# Substitutions in a minibinder against a putative glycosyl transferase

The target is a putative glycosyl transferase from Enterobacteriaceae.

Target sequence: MCYFINSDWYFDLHWIDRAIASRDAGYEIHIISHFIDDNIINKFKTFGFICHNVTLDAQSFNALVFFRTYHDVQKIIKNIKPDLLHCITIKPCLIGGVLAKKFNLPVIVSFVGLGRVFSSDSMPLKLLRQFTIAAYKYIASNKRCIFMFEHDRDRKKTG

Starting binder: DEELAEFLREKLKELIDETFDDEDDVDVEVSYSSEGEVYFNSDGDPSQLNIIYVELIRVFLEYVRLQ

Co-folded model of the target and the binder:
């Protein structure tokens, strides 16, 4: 079982307990993320998780970086051959959803933060919304895809 | 895929009925869009969500194996 998520701290805060529960259910846990905090990667290793570091800049719109990340994630998934891919946050869902369709893998996509994309009037976020809608429909054409939403996963920490 | 949505809905309803009481504030919804999209929504305490999540994965992989 493989997770693909944008940020190590977000996974540690919101998804770590589910990853532990899945490990306890008998799954080998792989995590593909941009790991910037050595304390987090070491913590994940103590749980027996296999960590794969990729460059994934949430603020970058550089197409070359995006395609490099896609290629790196493709190699990792080819090596792991996971029985399930769970993608979390917008960029991982786009990359992982496309790769899951390519490799005929079961995939769960959790488009966390879509509310910000759809509620903003700023021009860059409006363009991201159109791209996200188009990619969403492409990923949805995969018959082995579940779109996952959770109320507690939408909770704000800024409270 | 409507068949996936029906399979998930049936199996997760069985989990909910067997594992949680009527007074538990837990909810699971599996829906199917006209475009063929399968949606999974859940709400509850973190411990309840962990149980539901593990069962979702188990049921999903069982469905895939049977195909």
């Amino acid at each position: 079982m493989c997770y693909f998520i944008n940020s190590d701290w977000y996974f540690d805060l919101h998804w770590i307990d589910r990853a532990i529960a899945s490990r306890d259910a008998g799954y080998e846990i792989h995590i593909i993320s941009h790991f910037i905090d050595d304390n987090i990667i070491n913590k994940f290793k103590t749980f027996g998780f296999i960590c794969h570091n990729v460059t994934l800049d949430a603020q970058s719109f550089n197409a070359l970086v995006f395609f490099r990340t896609y290629h790196d994630v493709q190699k990792i998934i080819k090596n792991i051959k996971p029985d399930l891919l769970h993608c979390i946050t917008i960029k991982p869902c786009l990359i992982g959803g496309v790769l899951a369709k390519k490799f005929n893998l079961p995939v769960i996509v959790s488009f966390v933060g879509l509310g910000r994309v759809f509620s903003s009037d700023s021009m860059p976020l409006k363009l991201l919304r159109q791209f996200t809608i188009a990619a969403y429909k492409y990923i949805a054409s995969n018959k082995r895809c579940i779109f996952m939403f959770e109320h507690d996963r939408d909770r704000k920490k800024t409270g | 895929d409507e068949e996936l949505a029906e399979f998930l809905r049936e199996k997760l309803k069985e989990l909910i009925d067997e594992t949680f009481d009527d007074e538990d504030d837990v909810d699971v919804e599996v829906s199917y869009s006209s475009e063929g999209e399968v949606y999974f929504n859940s709400d509850g305490d973190p411990s309840q969500l962990n149980i539901i999540y593990v069962e979702l994965i188990r049921v999903f992989l069982e469905y895939v194996r049977l195909q």

All structures and binding outcomes here come from computation, not from experiment.

## Round 1: V38A/Y39E/F60R

With V38A/Y39E/F60R in the binder, predicted binding is far weaker than for the starting design, which remains the reference. Originally, F60 lies against target L84, P106, I108, R144 and I146, while V38 and Y39 meet target F147. The variant cannot be placed reliably, plausibly because charges now face largely nonpolar surfaces.

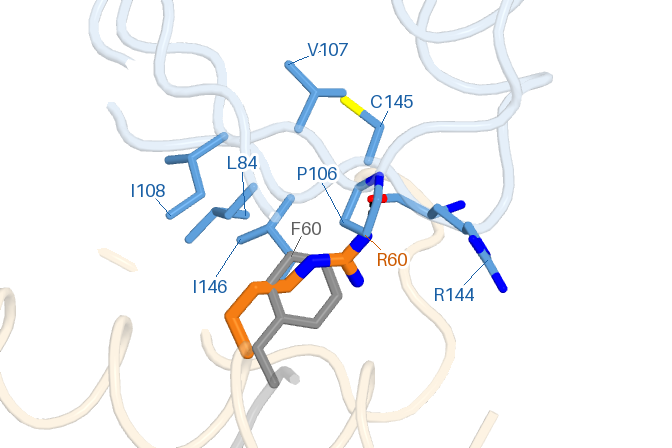
F60R near target L84, P106, I108 and I146, with the old side chain gray, the new one orange and target residues blue. Each close-up shows one of several predicted models, with close polar atoms joined by dashes; the text counts only contacts that most of the models share.

## Round 2: L4T/V38Q/F60V

Predicted binding is much weaker with L4T/V38Q/F60V, and no dependable complex emerges. In the reference, L4 only grazes the target, and V38 pairs with the backbone of target F147. Valine may be too small to replace F60, although its effect is not isolated.

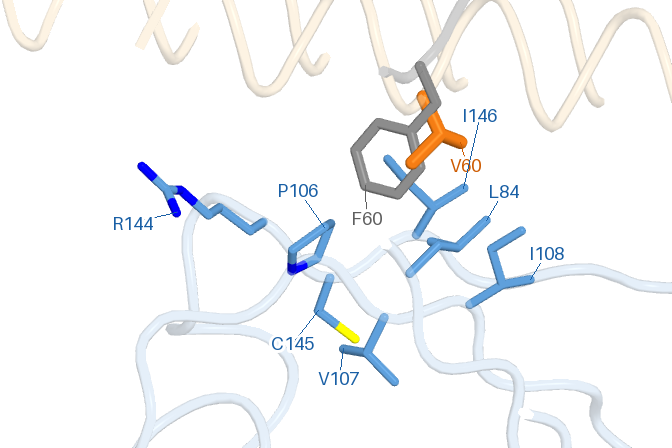
F60V beside target L84, P106, I108 and I146.

## Round 3: V38T/Y53W/V54A

V38T/Y53W/V54A makes predicted binding far weaker and leaves the binder's position uncertain. Y53 hydrogen-bonds to target Y3 and H86, and V54 touches target A21. Tryptophan lacks the hydroxyl and may fit poorly, while alanine offers less nonpolar surface.

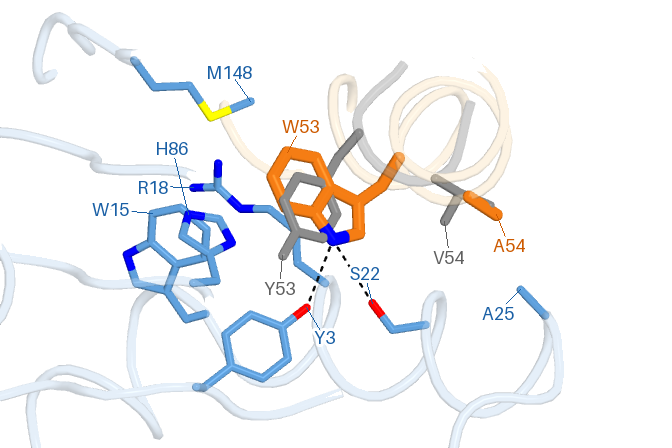
Y53W/V54A near target Y3, R18, S22 and H86.

## Round 4: D43E/D45T/R58Q

D43E/D45T/R58Q gives stronger predicted binding and becomes the reference. E43 keeps the contact with target H151 and adds a salt bridge to target R153, presumably through its longer reach. T45 and Q58 only skim the target. Binder E37 and N50 also gain hydrogen bonds to target Y136 and R18, respectively, so the benefit may be shared.

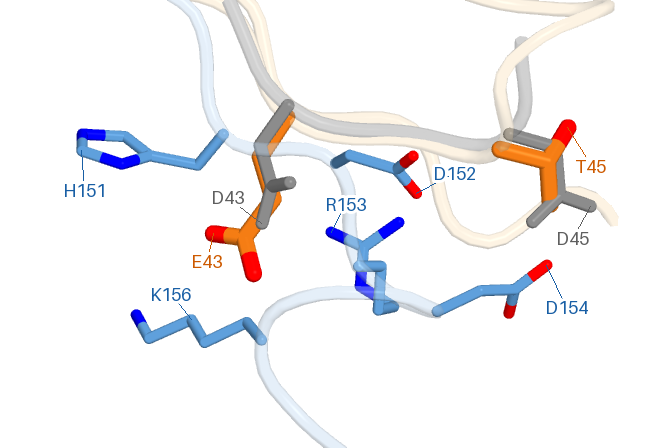
D43E/D45T alongside target H151, D152, R153 and D154.

## Round 5: D25M/E37R/S42N

After D25M/E37R/S42N, predicted binding is weaker. M25 loses aspartate's salt bridge to target R153, and R37 loses glutamate's hydrogen bond to target Y136, while N42 preserves the backbone pairing. Removing the acidic groups is a likely cost, though binder Y39 and N50 lose hydrogen bonds too.

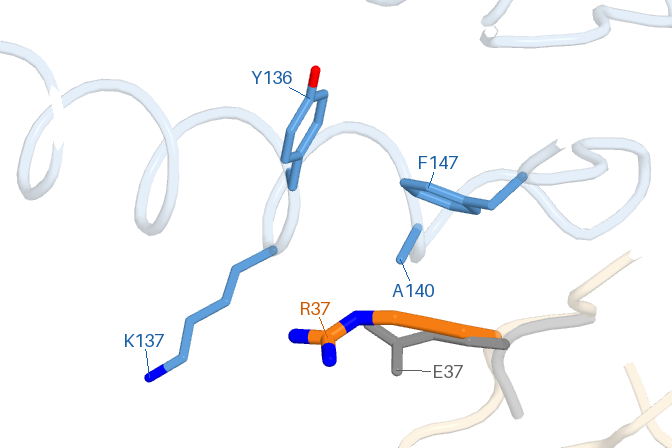
E37R beside target Y136, K137, A140 and F147.

## Round 6: D25T/F40Y/E43D

Much weaker predicted binding follows D25T/F40Y/E43D, with no trustworthy bound structure. The substitutions alter both acidic partners of target R153 and add a hydroxyl to F40, which rests against target M148. Lost charge pairing or a crowded ring could be responsible.

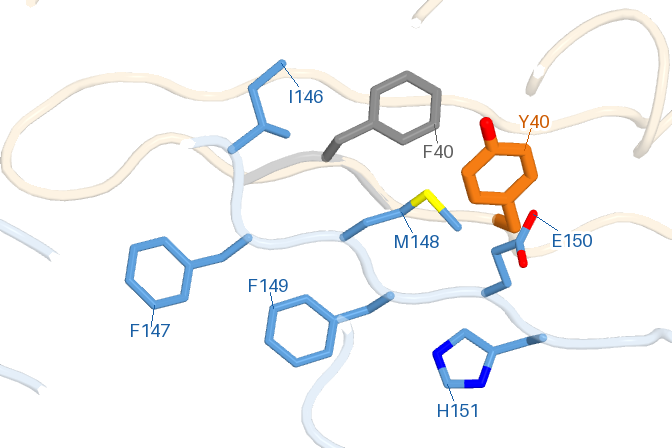
F40Y, overlaid on the reference pose, near target F147, M148 and F149.

## Round 7: G44E/Y53V/F60L

For G44E/Y53V/F60L, predicted binding is far weaker, and the binding mode is unresolved. Two broadly engaged aromatic rings give way to smaller side chains, probably leaving gaps. Glutamate may also disturb the backbone hydrogen bonds from G44 to target H151 and R153.

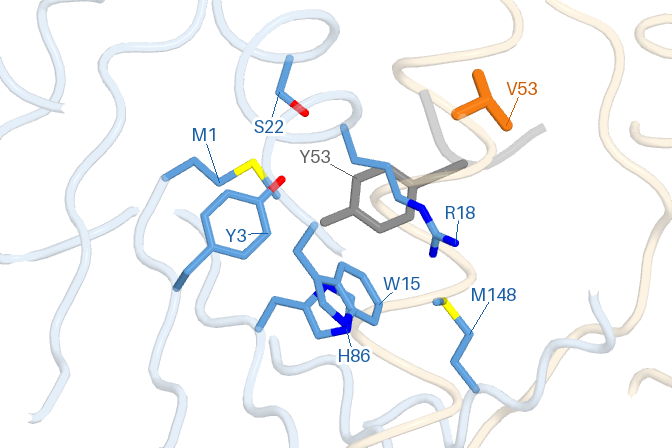
Y53V, superimposed on the reference pose, near target Y3, R18, H86 and M148.

## Round 8: S42A/E43S/P46S

Predicted binding is stronger with S42A/E43S/P46S, which is carried forward. P46 simply rests against target D152, whereas S46 hydrogen-bonds to target D152 and D154 through backbone and side chain. Serine supplies an amide hydrogen and a hydroxyl that proline lacks, both suited to acidic partners. This may outweigh losing the E43 salt bridge, while A42 retains the strand pairing.

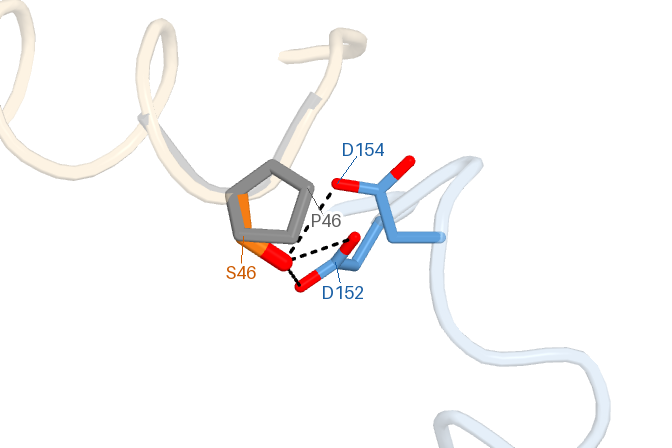
P46S beside target D152 and D154.

## Round 9: Y39F/S43E/Q58R

Y39F/S43E/Q58R leaves predicted binding about the same, and the reference stands. F39 still contacts target F147 and F149 but cannot hydrogen-bond to target Y136. E43 restores the salt bridge to target R153, and R58 stays peripheral. The gain and loss may cancel.

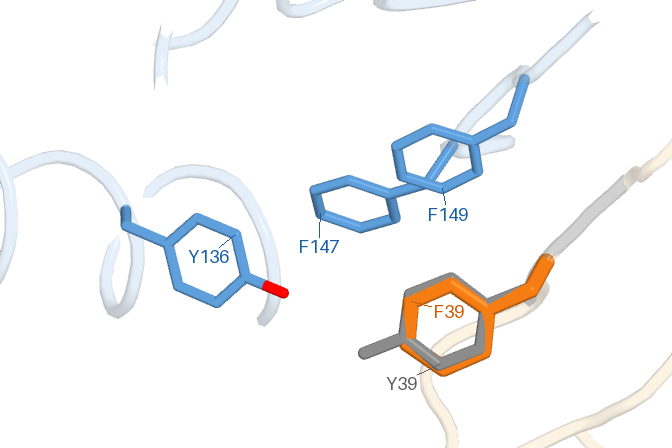
Y39F with target Y136, F147 and F149.

## Round 10: N41H/Y53Q/F60S

With N41H/Y53Q/F60S, predicted binding is much weaker. H41 keeps the contact with target F149, and Q53 still hydrogen-bonds to target H86 but loses target M1 and Y3. S60 merely brushes target I146, leaving most of phenylalanine's patch uncovered. Reduced nonpolar packing is the likely cause.

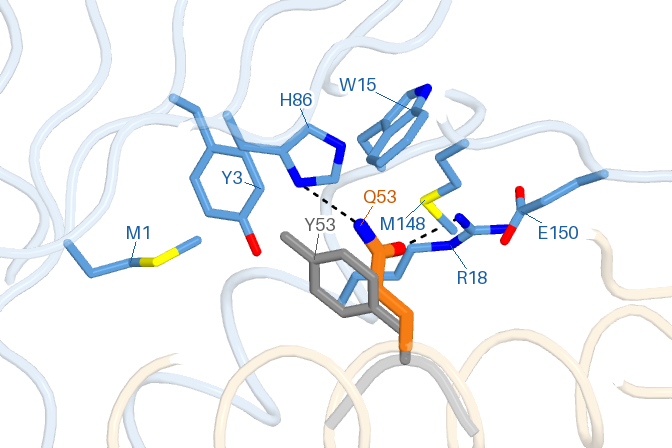
Y53Q among target M1, Y3, W15, R18 and H86.

## Round 11: D1E/A42V/N50L

Predicted binding is essentially unchanged by D1E/A42V/N50L, which is not kept. E1 still touches target K143, and V42 adds contact with target E150. L50 trades a hydrogen bond to target R18 for packing against target D17, R18 and A21, possibly an even exchange.

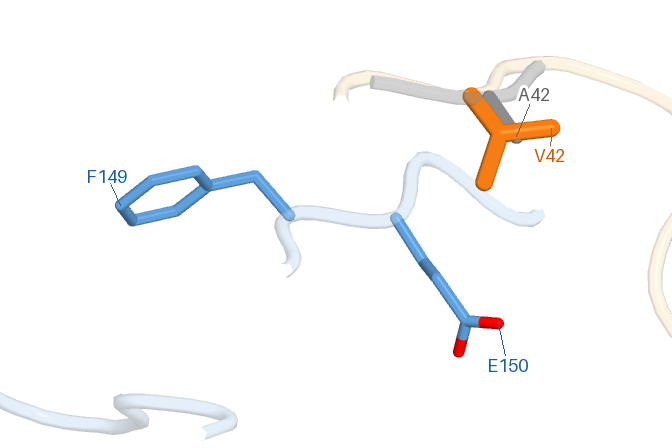
A42V next to target F149 and E150.

## Round 12: Y39F/S43E/I57V

Y39F/S43E/I57V yields stronger predicted binding and is adopted as the reference. F39 and E43 behave as in round 9, which points to V57, or to keeping Q58, as the difference. V57 stays against target Y27 and L84 but leaves target M1. Binder N50 gains packing with target R18, while Y53 loses its hydrogen bond to target Y3. These contacts do not clearly explain the gain.

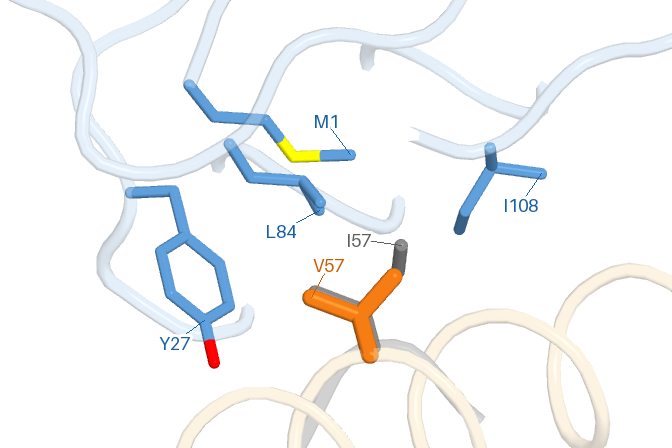
I57V near target M1, Y27, L84 and I108.

## Round 13: L8F/L49S/Y53F

L8F/L49S/Y53F results in far weaker predicted binding, without a reliable model of the complex. F53 lacks the hydroxyl that bonds to target H86. Extra bulk at position 8, against target I146, and reduced bulk at position 49, against target D152, may also contribute.

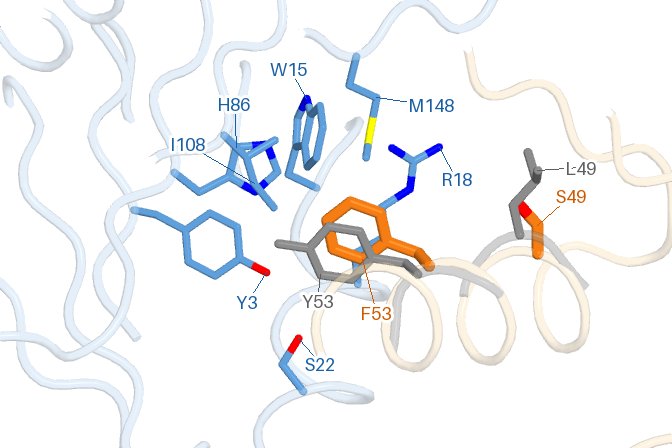
Y53F/L49S with target Y3, R18, H86 and M148.

## Round 14: L4N/L56S/F60P

Predicted binding becomes much weaker with L4N/L56S/F60P, and the binder finds no convincing placement. Proline removes the F60 ring and probably distorts the second helix. Both leucines make little target contact, but polar replacements could loosen the binder's own fold.

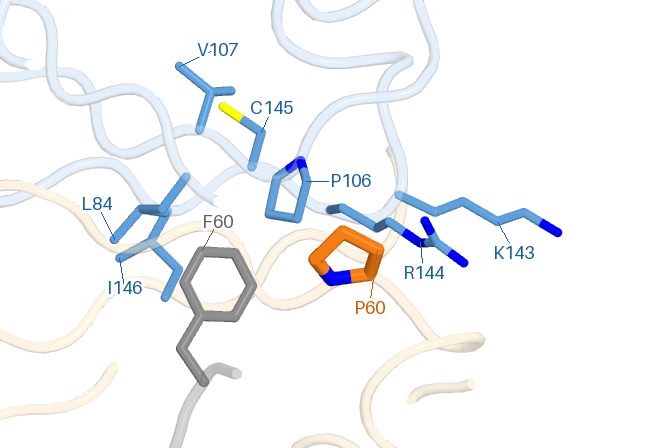
F60P, overlaid on the reference pose, near target L84, P106, R144 and I146.

## Round 15: F39Y/A42L/Q58T

F39Y/A42L/Q58T makes predicted binding weaker. Y39 and T58 gain hydrogen bonds to target Y136 and Y27, respectively, and L42 reaches target M148 and E150. However, binder E37 loses target Y136, and binder D1 loses target K143. These losses may dominate, but the contacts give no clear answer.

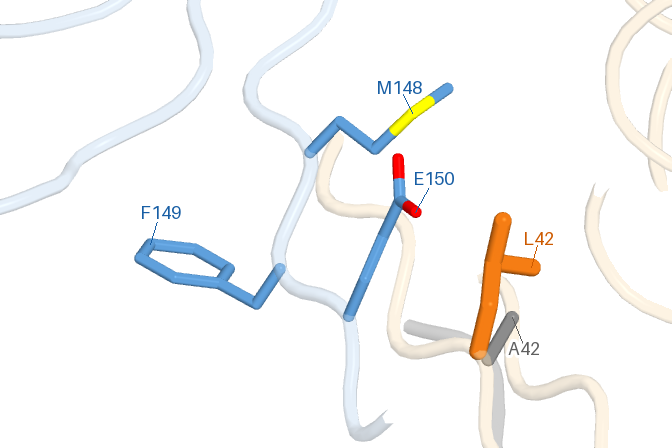
A42L beside target M148, F149 and E150.

## Round 16: E37F/E43N/S46N

With E37F/E43N/S46N, predicted binding is far weaker. F37 lies against target Y136 without the former hydrogen bond, and N46 bonds to target D17 instead of D152 and D154. N43 and binder D25 both disengage from target R153, suggesting that the polar network there matters.

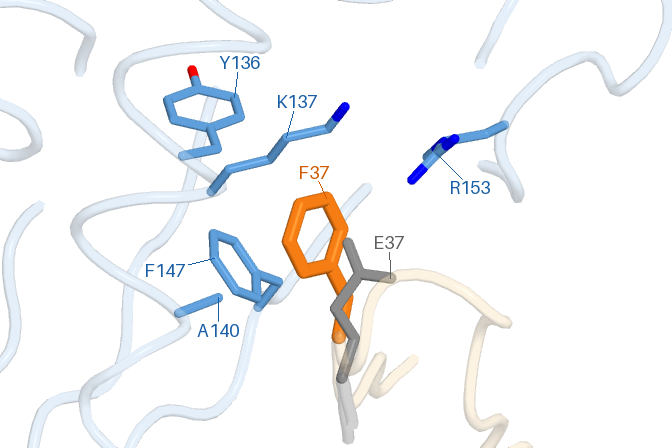
E37F near target Y136, K137, A140 and F147.

## Round 17: F39L/E43P/F60H

Much weaker predicted binding accompanies F39L/E43P/F60H. L39 keeps phenylalanine's partners, but target R153 loses its salt bridges to binder positions 25 and 43, and proline may strain the strand. H60 gains a hydrogen bond to the backbone of target R144 yet gives up target L84 and I108, probably a poor trade.

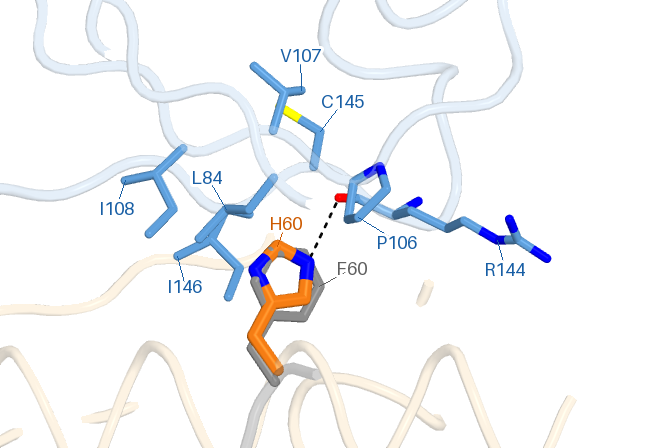
F60H among target L84, P106, I108, R144 and I146.

## Round 18: D1S/E43S/Y53Q

Predicted binding is weaker for D1S/E43S/Y53Q. All three new residues form hydrogen bonds: S1 to target K143, S43 to target H151 and R153, and Q53 to target R18 and E150. These apparently do not offset losing the E43 salt bridge, tyrosine's contacts with target M1, Y3 and H86, and binder E37's hold on target Y136.

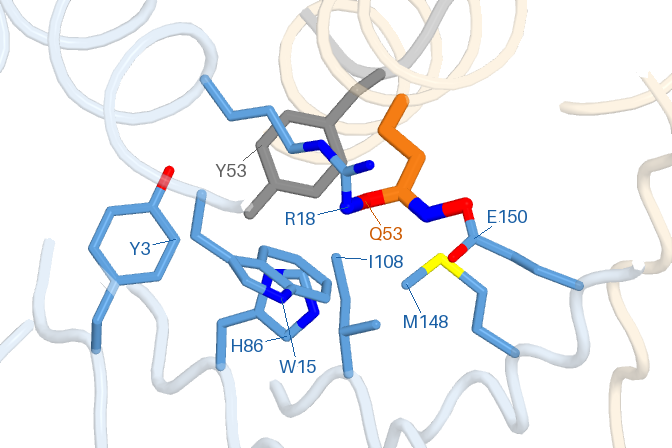
Y53Q near target W15, R18, H86, M148 and E150.

## What the predictions favor

The best design comes from round 12 and carries Y39F/S42A/D43E/D45T/P46S/I57V/R58Q. Its predicted binding is far stronger than that of the starting binder, and its interface is modelled with confidence.

Final binder: DEELAEFLREKLKELIDETFDDEDDVDVEVSYSSEGEVFFNAEGTSSQLNIIYVELVQVFLEYVRLQ

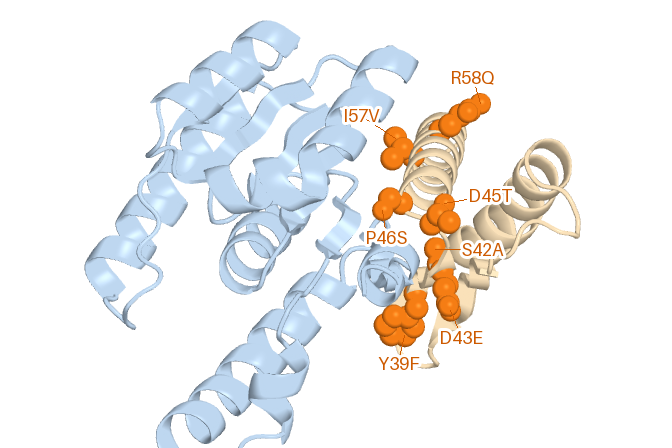
The final complex, with the target pale blue, the binder pale orange and side chains that differ from the start as orange spheres.

The predictions favor a binder strand, residues 38 to 44, whose backbone pairs with target F147, F149, H151 and R153. Around it, they favor acidic side chains at binder positions 25 and 43 for target R153, glutamate at 37 for target Y136, and serine at 46 for target D152 and D154. Position 39 accepts phenylalanine or tyrosine, and 42 accepts alanine, serine or valine.

On the binder's second helix, the preferred residues are tyrosine at 53, combining packing with a hydrogen bond to target H86, a compact nonpolar residue at 57, and phenylalanine at 60 over target L84, P106, I108 and I146. Every variant replacing Y53 or F60 has weaker predicted binding, although no substitution is tested alone. The predictions argue against replacing these rings, stripping target R153 of its acidic partners, or sacrificing nonpolar packing for extra hydrogen bonds.